# Substitutions in a minibinder against glycinamide ribonucleotide synthetase

A phenylalanine projects from the last strand of the target, bacterial glycinamide ribonucleotide synthetase, and a 76-residue minibinder gathers hydrophobic side chains around it. Every structure and binding effect described here is computed, not measured.

Target sequence: MKFKDNYCVGVVMASGGYPGRYEKGLPVEGLMKAQTEGRLVFHAGTETKDGKVVTSGGRVLTVCALADNLQDAIASAYEGVEKISFDNAHFRKDIAARASRRKFKLSRQV

Starting binder: EEEEEDIDLKLSFEFIDGVLEVFVRAIVRTSSGKTSEDSNFRAQPQLNPDGTVNVAVFDEDGNVVAMMQVPYEELQ

Folding the sequences together gives this model.
């Protein structure tokens, strides 16, 4: 699998109640199942307790997917979200409807 | 009518006080042929237990627009 695909989509999973009051320390499951070739999880508000990942902030994590077209990247991102669970998880469900006028090429600068 | 943009995101990796920092240089080319540099993109590294580093690039609205994975040993 290559990270050179032209489309990247990220879906933020947040604690229910954020930016207001919300619970912390909720177990997060499915992180390994969600991460595969072309789909990665970027942690924000998580921590490890007793060998388990738990929530520790309002923005918990972002599921990011790459694909060679926008619709496949969107579908892959939501597949990853479906594999991740924690109580009262919230995420936007409507990013699939937006089109992008921007094309990105990522490289390392020497 | 809105113009399309081709955006080259060039990442540089530096260790500053022992901390890995990732900087983004964004070169924007419009369909009309104009070229400019945009400073509103940010990158964030994340070290994985297997010795790889995930890097996400965010626009000013917080959307992830690109990502890559690179072995940590290539950055030293």
């Amino acid at each position: 699998m290559k990270f050179k695909d032209n489309y990247c989509v990220g879906v933020v999973m947040a604690s229910g109640g954020y930016p207001g009051r919300y619970e912390k320390g909720l177990p997060v499951e499915g992180l390994m199942k969600a991460q595969t070739e072309g789909r990665l999880v970027f942690h924000a508000g998580t921590e490890t307790k007793d060998g388990k990942v738990v929530t520790s902030g309002g923005r918990v994590l972002t599921v990011c997917a790459l694909a060679d077209n926008l619709q496949d990247a969107i579908a892959s991102a939501y597949e990853g979200v479906e594999k991740i669970s924690f109580d009262n998880a919230h995420f936007r469900k409507d990013i699939a409807a937006r089109a992008s006028r921007r094309k990105f090429k990522l490289s390392r600068q020497v | 009518e809105e113009e399309e943009e081709d955006i080259d995101l060039k990442l540089s990796f530096e260790f500053i006080d022992g901390v890995l920092e990732v900087f983004v240089r964004a070169i924007v080319r419009t369909s009309s042929g104009k070229t400019s540099e945009d400073s509103n993109f940010r990158a964030q590294p994340q070290l994985n237990p297997d010795g790889t580093v995930n890097v996400a690039v965010f626009d000013e609205d917080g959307n992830v627009v690109a990502m890559m994975q690179v072995p940590y040993e290539e950055l030293q």

That phenylalanine is target F104. The binder's first strand pairs with the target backbone from R101 to Q109, while binder I7, L9, F41 and V65 meet the ring. In the binder's sixth strand, M67 rests on a target sheet patch including C8, L40, F42 and L66. Each trial modifies the baseline, meaning the best design so far.

## Trial 1: A to S at position 56, A to Q at position 66

The pair scores far below the baseline. Binder A56 originally touches target F42, and binder A66 touches target L106, but the variant has no reliable pose. Polar groups probably suit these greasy contacts poorly, though neither substitution is isolated.

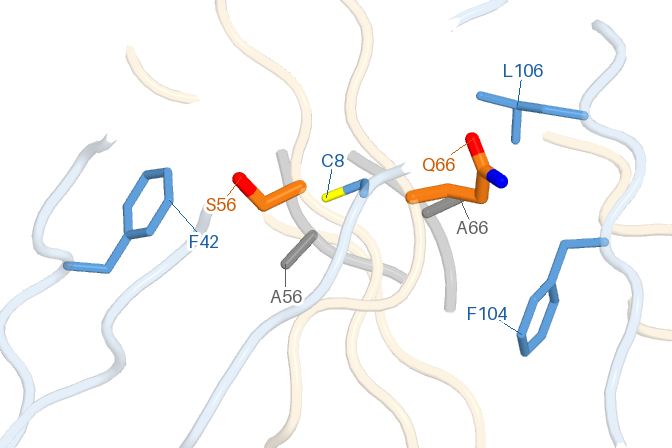
A to S at position 56 and A to Q at position 66 near target F42 and L106, with old side chains gray, new ones orange and target residues blue. Here and below, any dashes link polar atoms that lie close in one sampled model; the text counts only contacts that most of the models share.

## Trial 2: L to D at position 11, V to T at position 57

By the model, this variant is much less likely to bind. Binder L11 normally covers target L106 and pairs with target S107 and Q109, while binder V57 only grazes L106. No convincing complex remains, plausibly because burying aspartate against leucine is costly.

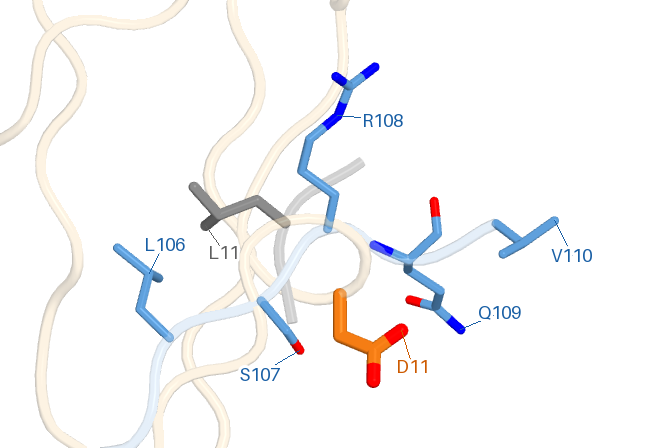
L to D at position 11, overlaid on the baseline pose beside target L106 through V110.

## Trial 3: E to Q at position 4, I to F at position 7

The result is about level with the baseline, which stays. Binder F7 keeps isoleucine's packing against target R102 and F104 and its backbone hydrogen bonds, suggesting room for a ring. Binder position 4 makes only glancing contact either way.

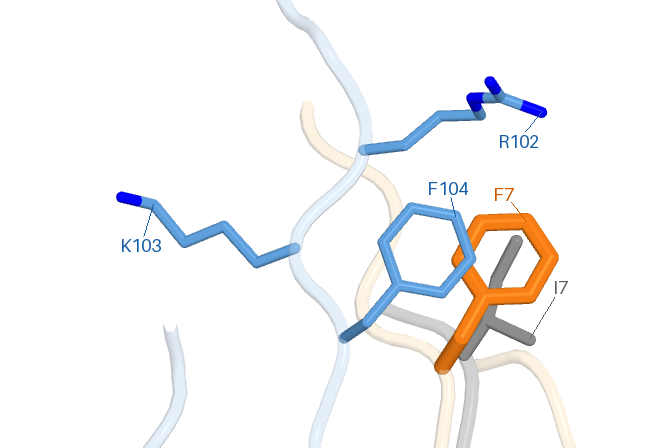
I to F at position 7, with target R102, K103 and F104.

## Trial 4: E to R at position 2, K to I at position 10

This design is expected to be a stronger binder and becomes the baseline. Binder I10 packs against target Q109, which lysine only brushed, and binder position 2 goes from packing against target R101 to a backbone hydrogen bond with it. Isoleucine's preference for strands may also help.

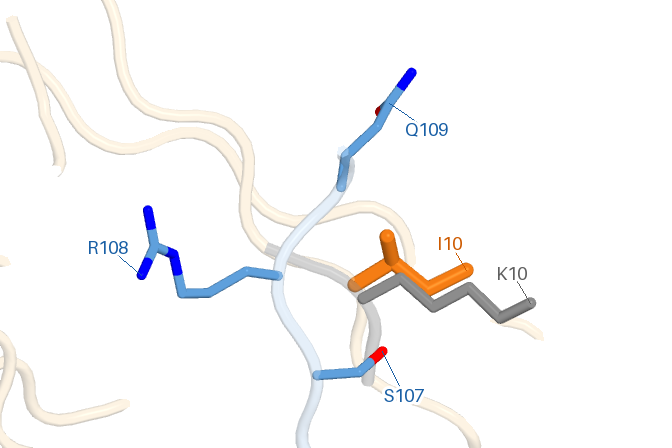
K to I at position 10, beside target S107, R108 and Q109.

## Trial 5: I to H at position 7, V to Y at position 65

A much weaker binder is expected. Both original residues lean on target F104, and the variant cannot be placed with confidence. Histidine's polarity, tyrosine's bulk or both may disrupt that hydrophobic cluster.

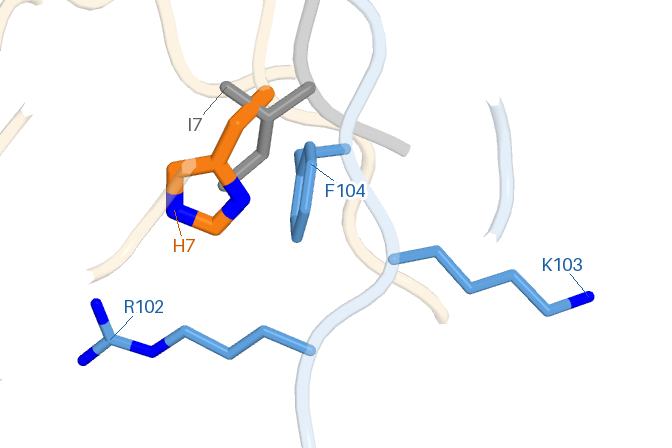
I to H at position 7, with target R102, K103 and F104.

## Trial 6: V to Q at position 65

This substitution scores below the baseline. Binder Q65 still reaches target F104, but binder M67 loses its contact with target C8. A compact, nonpolar valine seems to fit here better than a longer side chain with a polar tip.

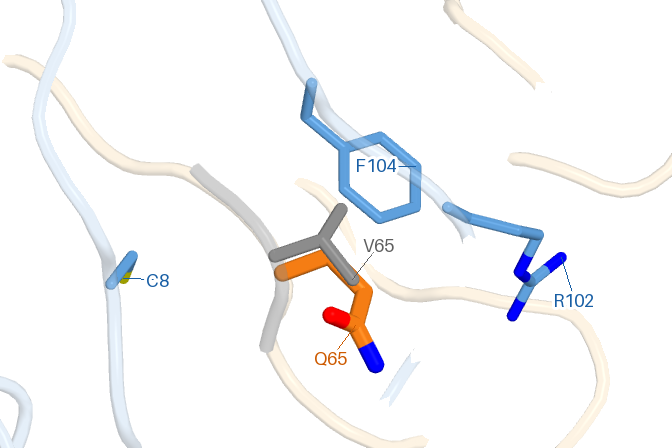
V to Q at position 65, among target C8, R102 and F104.

## Trial 7: E to D at position 4

Predicted binding is essentially unchanged, so E4 stays. Either acid in this binder loop only skims target R101, leaving little for a shorter side chain to lose.

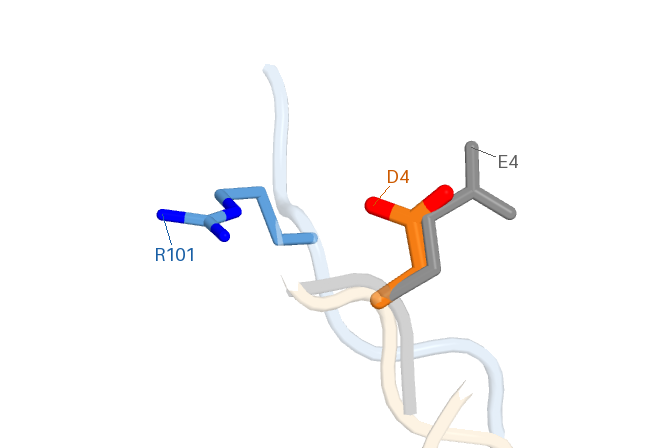
E to D at position 4, near target R101.

## Trial 8: E to Y at position 3, A to K at position 66

The model finds this pair far less likely to bind. Binder Y3 gains packing against target R102 and K103, while binder K66 keeps target L106, adds F104 and forms a salt bridge with target D5. However, binder M67 loses target A65, binder M68 loses target R108, and binder Q46 loses its hydrogen bond to target H43. As in trial 1, a long polar residue may fit badly at position 66, though it is not tested alone.

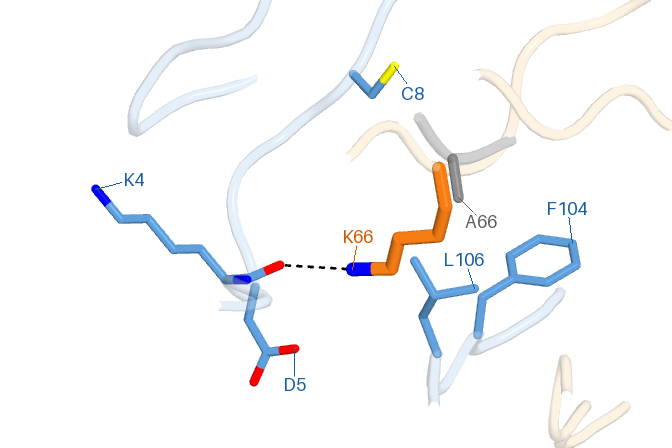
A to K at position 66, with target D5, F104 and L106.

## Trial 9: E to I at position 3, E to Q at position 5

The variant scores about the same and is not kept. Binder Q5 preserves the backbone pairing with target R101 and K103, and binder I3 stays peripheral. A new salt bridge from binder E4 to target R101 brings no evident benefit.

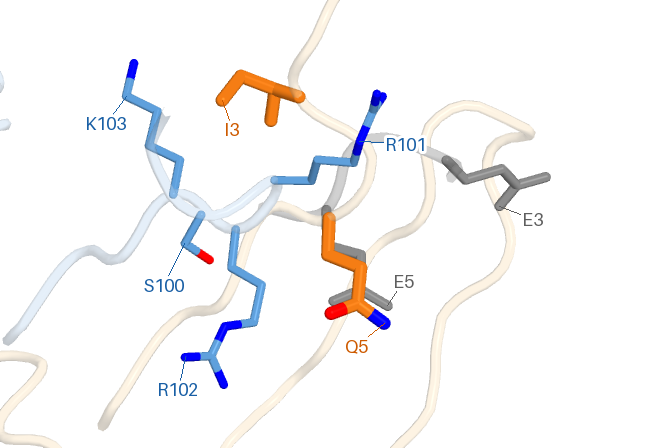
E to I at position 3 and E to Q at position 5, along target S100 through K103.

## Trial 10: E to Y at position 5

Tyrosine is expected to give a weaker binder. The backbone hydrogen bonds to target R101 and K103 disappear, leaving faint contact with R102 and K103. Since glutamine was tolerated, the ring's bulk is a likelier cause than the lost charge.

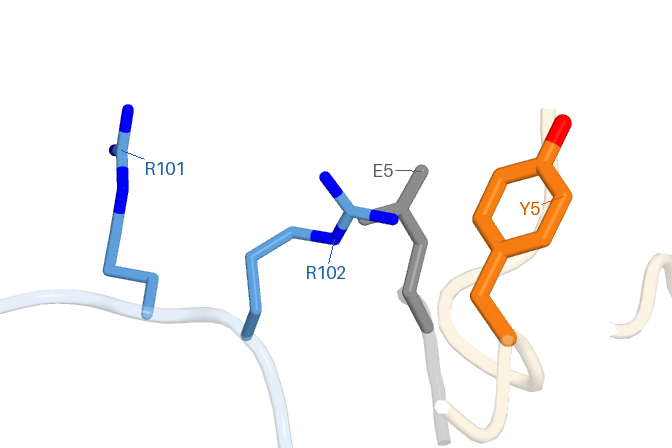
E to Y at position 5, near target R101 and R102.

## Trial 11: P to A at position 45, M to E at position 68

Together these score above the baseline, and both are carried forward. Binder E68 retains methionine's contact with target L106 and forms a salt bridge with R108, a natural partner for an acid. Binder N48 gains a hydrogen bond to target Q35, though binder M67 slips off target F42. Binder position 45 has no steady target contact before or after, but removing proline could relax its strand, so either substitution may contribute.

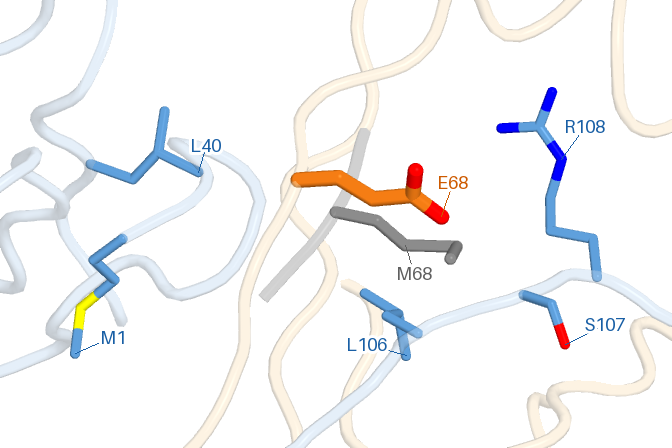
M to E at position 68, with target M1, L106 and R108.

## Trial 12: R to E at position 2

By the model, the reversal is about equally likely to bind, and R2 stays. Binder E2 still lies against target R101, without the backbone hydrogen bond. This indifference suggests that I10 supplied the gain in trial 4.

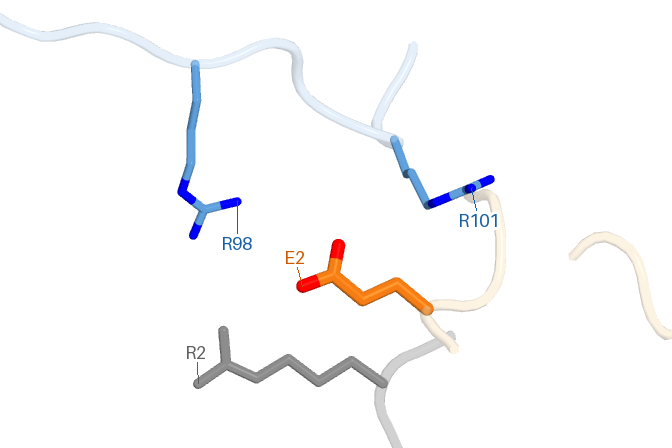
R to E at position 2, near target R98 and R101.

## Trial 13: A to G at position 56

Glycine is expected to make a stronger binder, and it joins the baseline. Position 56 now hardly meets target F42, but binder F58 packs against that ring, and binder N48 and D50 reach target M32. Removing the methyl group may let the surrounding surfaces settle closer.

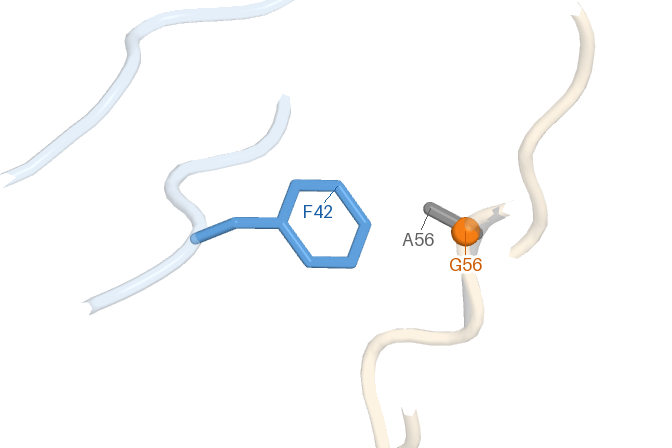
A to G at position 56, beside target F42.

## Trial 14: L to Q at position 9, N to S at position 54

This variant falls far below the baseline. Binder L9 had packed against target F104 and L106, while binder N54 lay on target L40 and F42 and hydrogen-bonded to target Q35 and the V41 backbone. No dependable pose emerges. Glutamine may be too polar for its site, or serine too short.

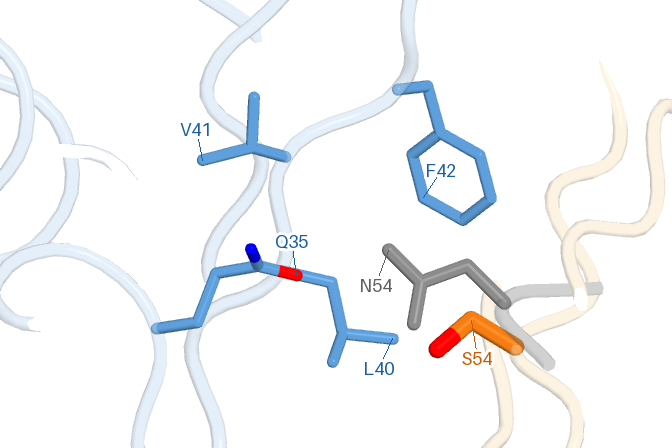
N to S at position 54, with target Q35, L40, V41 and F42.

## Trial 15: E to W at position 5, L to F at position 9

Binding is less likely, by the model. Binder W5 loses the backbone pairing with target R101 and K103, as tyrosine did. Binder F9 keeps leucine's contacts, but binder F41 leaves target F104, perhaps through crowding.

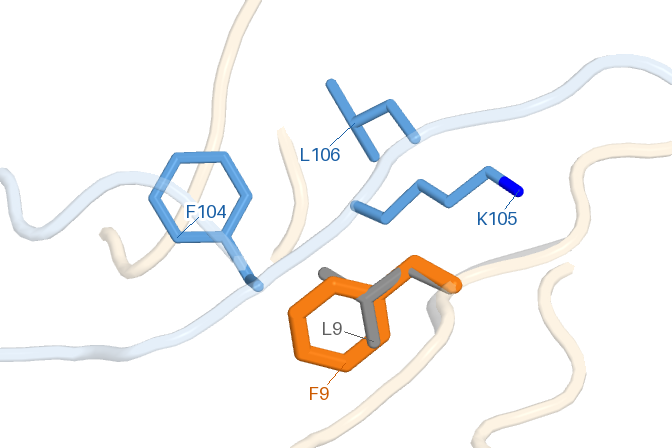
L to F at position 9, beside target F104, K105 and L106.

## Trial 16: L to F at position 9, M to V at position 67

This combination is expected to be a much weaker binder. The shorter binder V67 no longer reaches target R39 or A65, and binder F9 loses target L106 and its backbone pairing. Binder I7 and F41 also lose target F104. Disturbing both patches at once may explain the size of the drop.

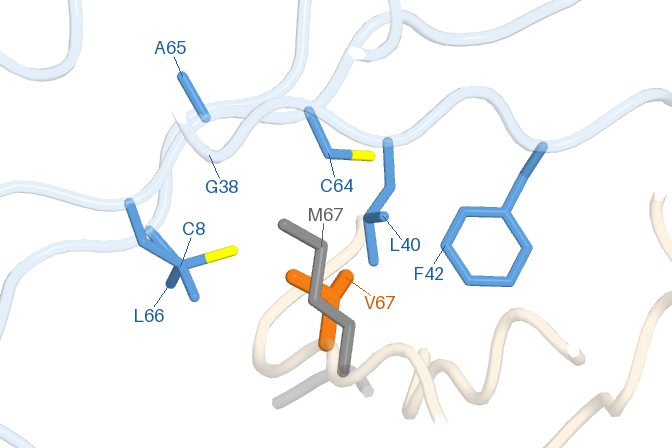
M to V at position 67, among target C8, L40, F42, A65 and L66.

## Trial 17: N to L at position 54, Q to Y at position 69

The design scores far below the baseline. Both original residues touch target L40, and the variant has no trustworthy pose. Leucine, though similar in size to asparagine, cannot make its side-chain hydrogen bonds to target Q35 and V41. Tyrosine's bulk could also contribute.

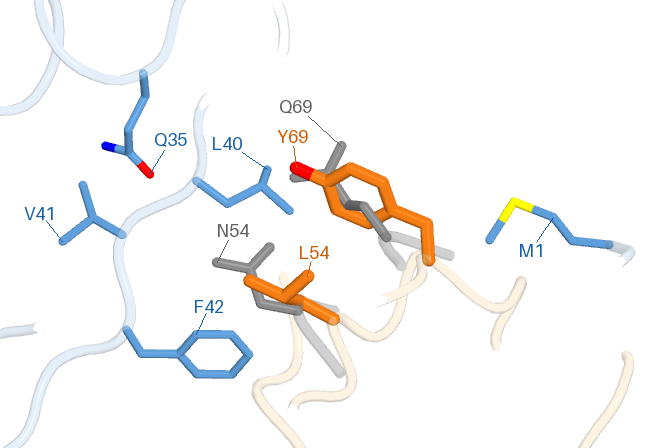
N to L at position 54 and Q to Y at position 69, with target Q35, L40, V41 and F42.

## Trial 18: E to K at position 3, D to P at position 6

Expected binding hardly moves, and the baseline stands. Binder K3 makes no lasting contact, while binder P6 packs against target K103 and F104, where aspartate only grazed K103. Binder E5 loses its strand pairing, but new bonds from binder E4 and E5 to target R102 may compensate.

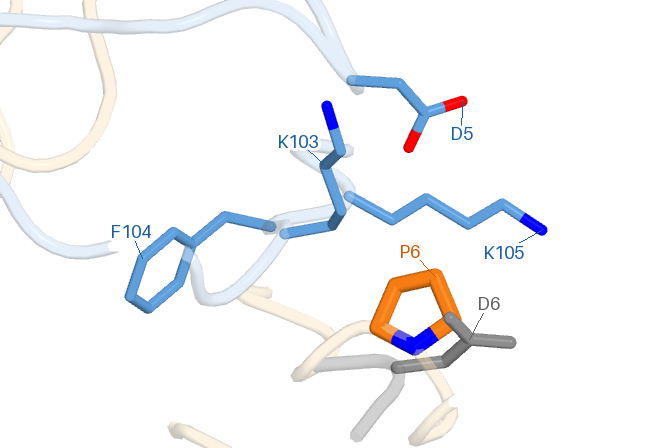
D to P at position 6, near target K103, F104 and K105.

## The resulting design

The best design comes from trial 13 and scores far above the start. It carries E to R at position 2, K to I at position 10, P to A at position 45, A to G at position 56 and M to E at position 68.

Final binder: EREEEDIDLILSFEFIDGVLEVFVRAIVRTSSGKTSEDSNFRAQAQLNPDGTVNVGVFDEDGNVVAMEQVPYEELQ

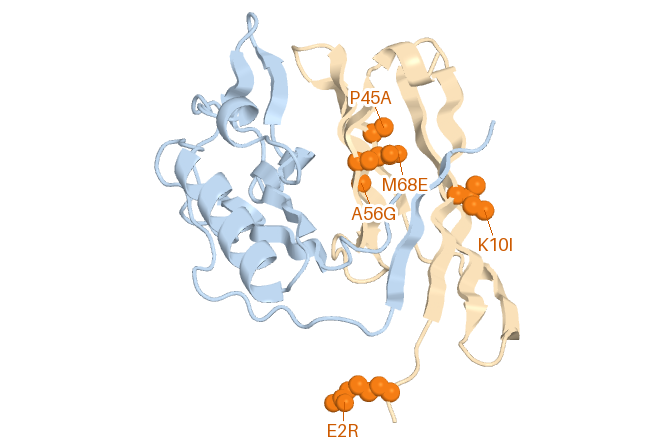
The final complex, with the target pale blue, the binder pale orange and side chains that differ from the start as orange spheres.

## What this target wants

The predictions favor a binder strand paired with target R101 through Q109, with hydrophobic residues at binder positions 7, 9 and 11 covering target F104 and L106. Position 7 accepts isoleucine or phenylalanine, leucine looks safest at 9 and 11, and isoleucine appears useful at 10.

Elsewhere in the binder, they favor compact V65 and A66, a long hydrophobic M67, glycine at 56 beside target F42, and a hydrogen-bonding N54. Binder E68 is favored together with A45, although in the final model it packs against target M1 and L106, leaving the salt bridge with target R108 to binder E74.

The model argues against polar residues in the hydrophobic contacts, larger side chains at binder positions 65 and 66, and aromatic rings at 5, with much of that evidence coming from paired substitutions. Changing charges at binder positions 2 to 4 seems to offer little.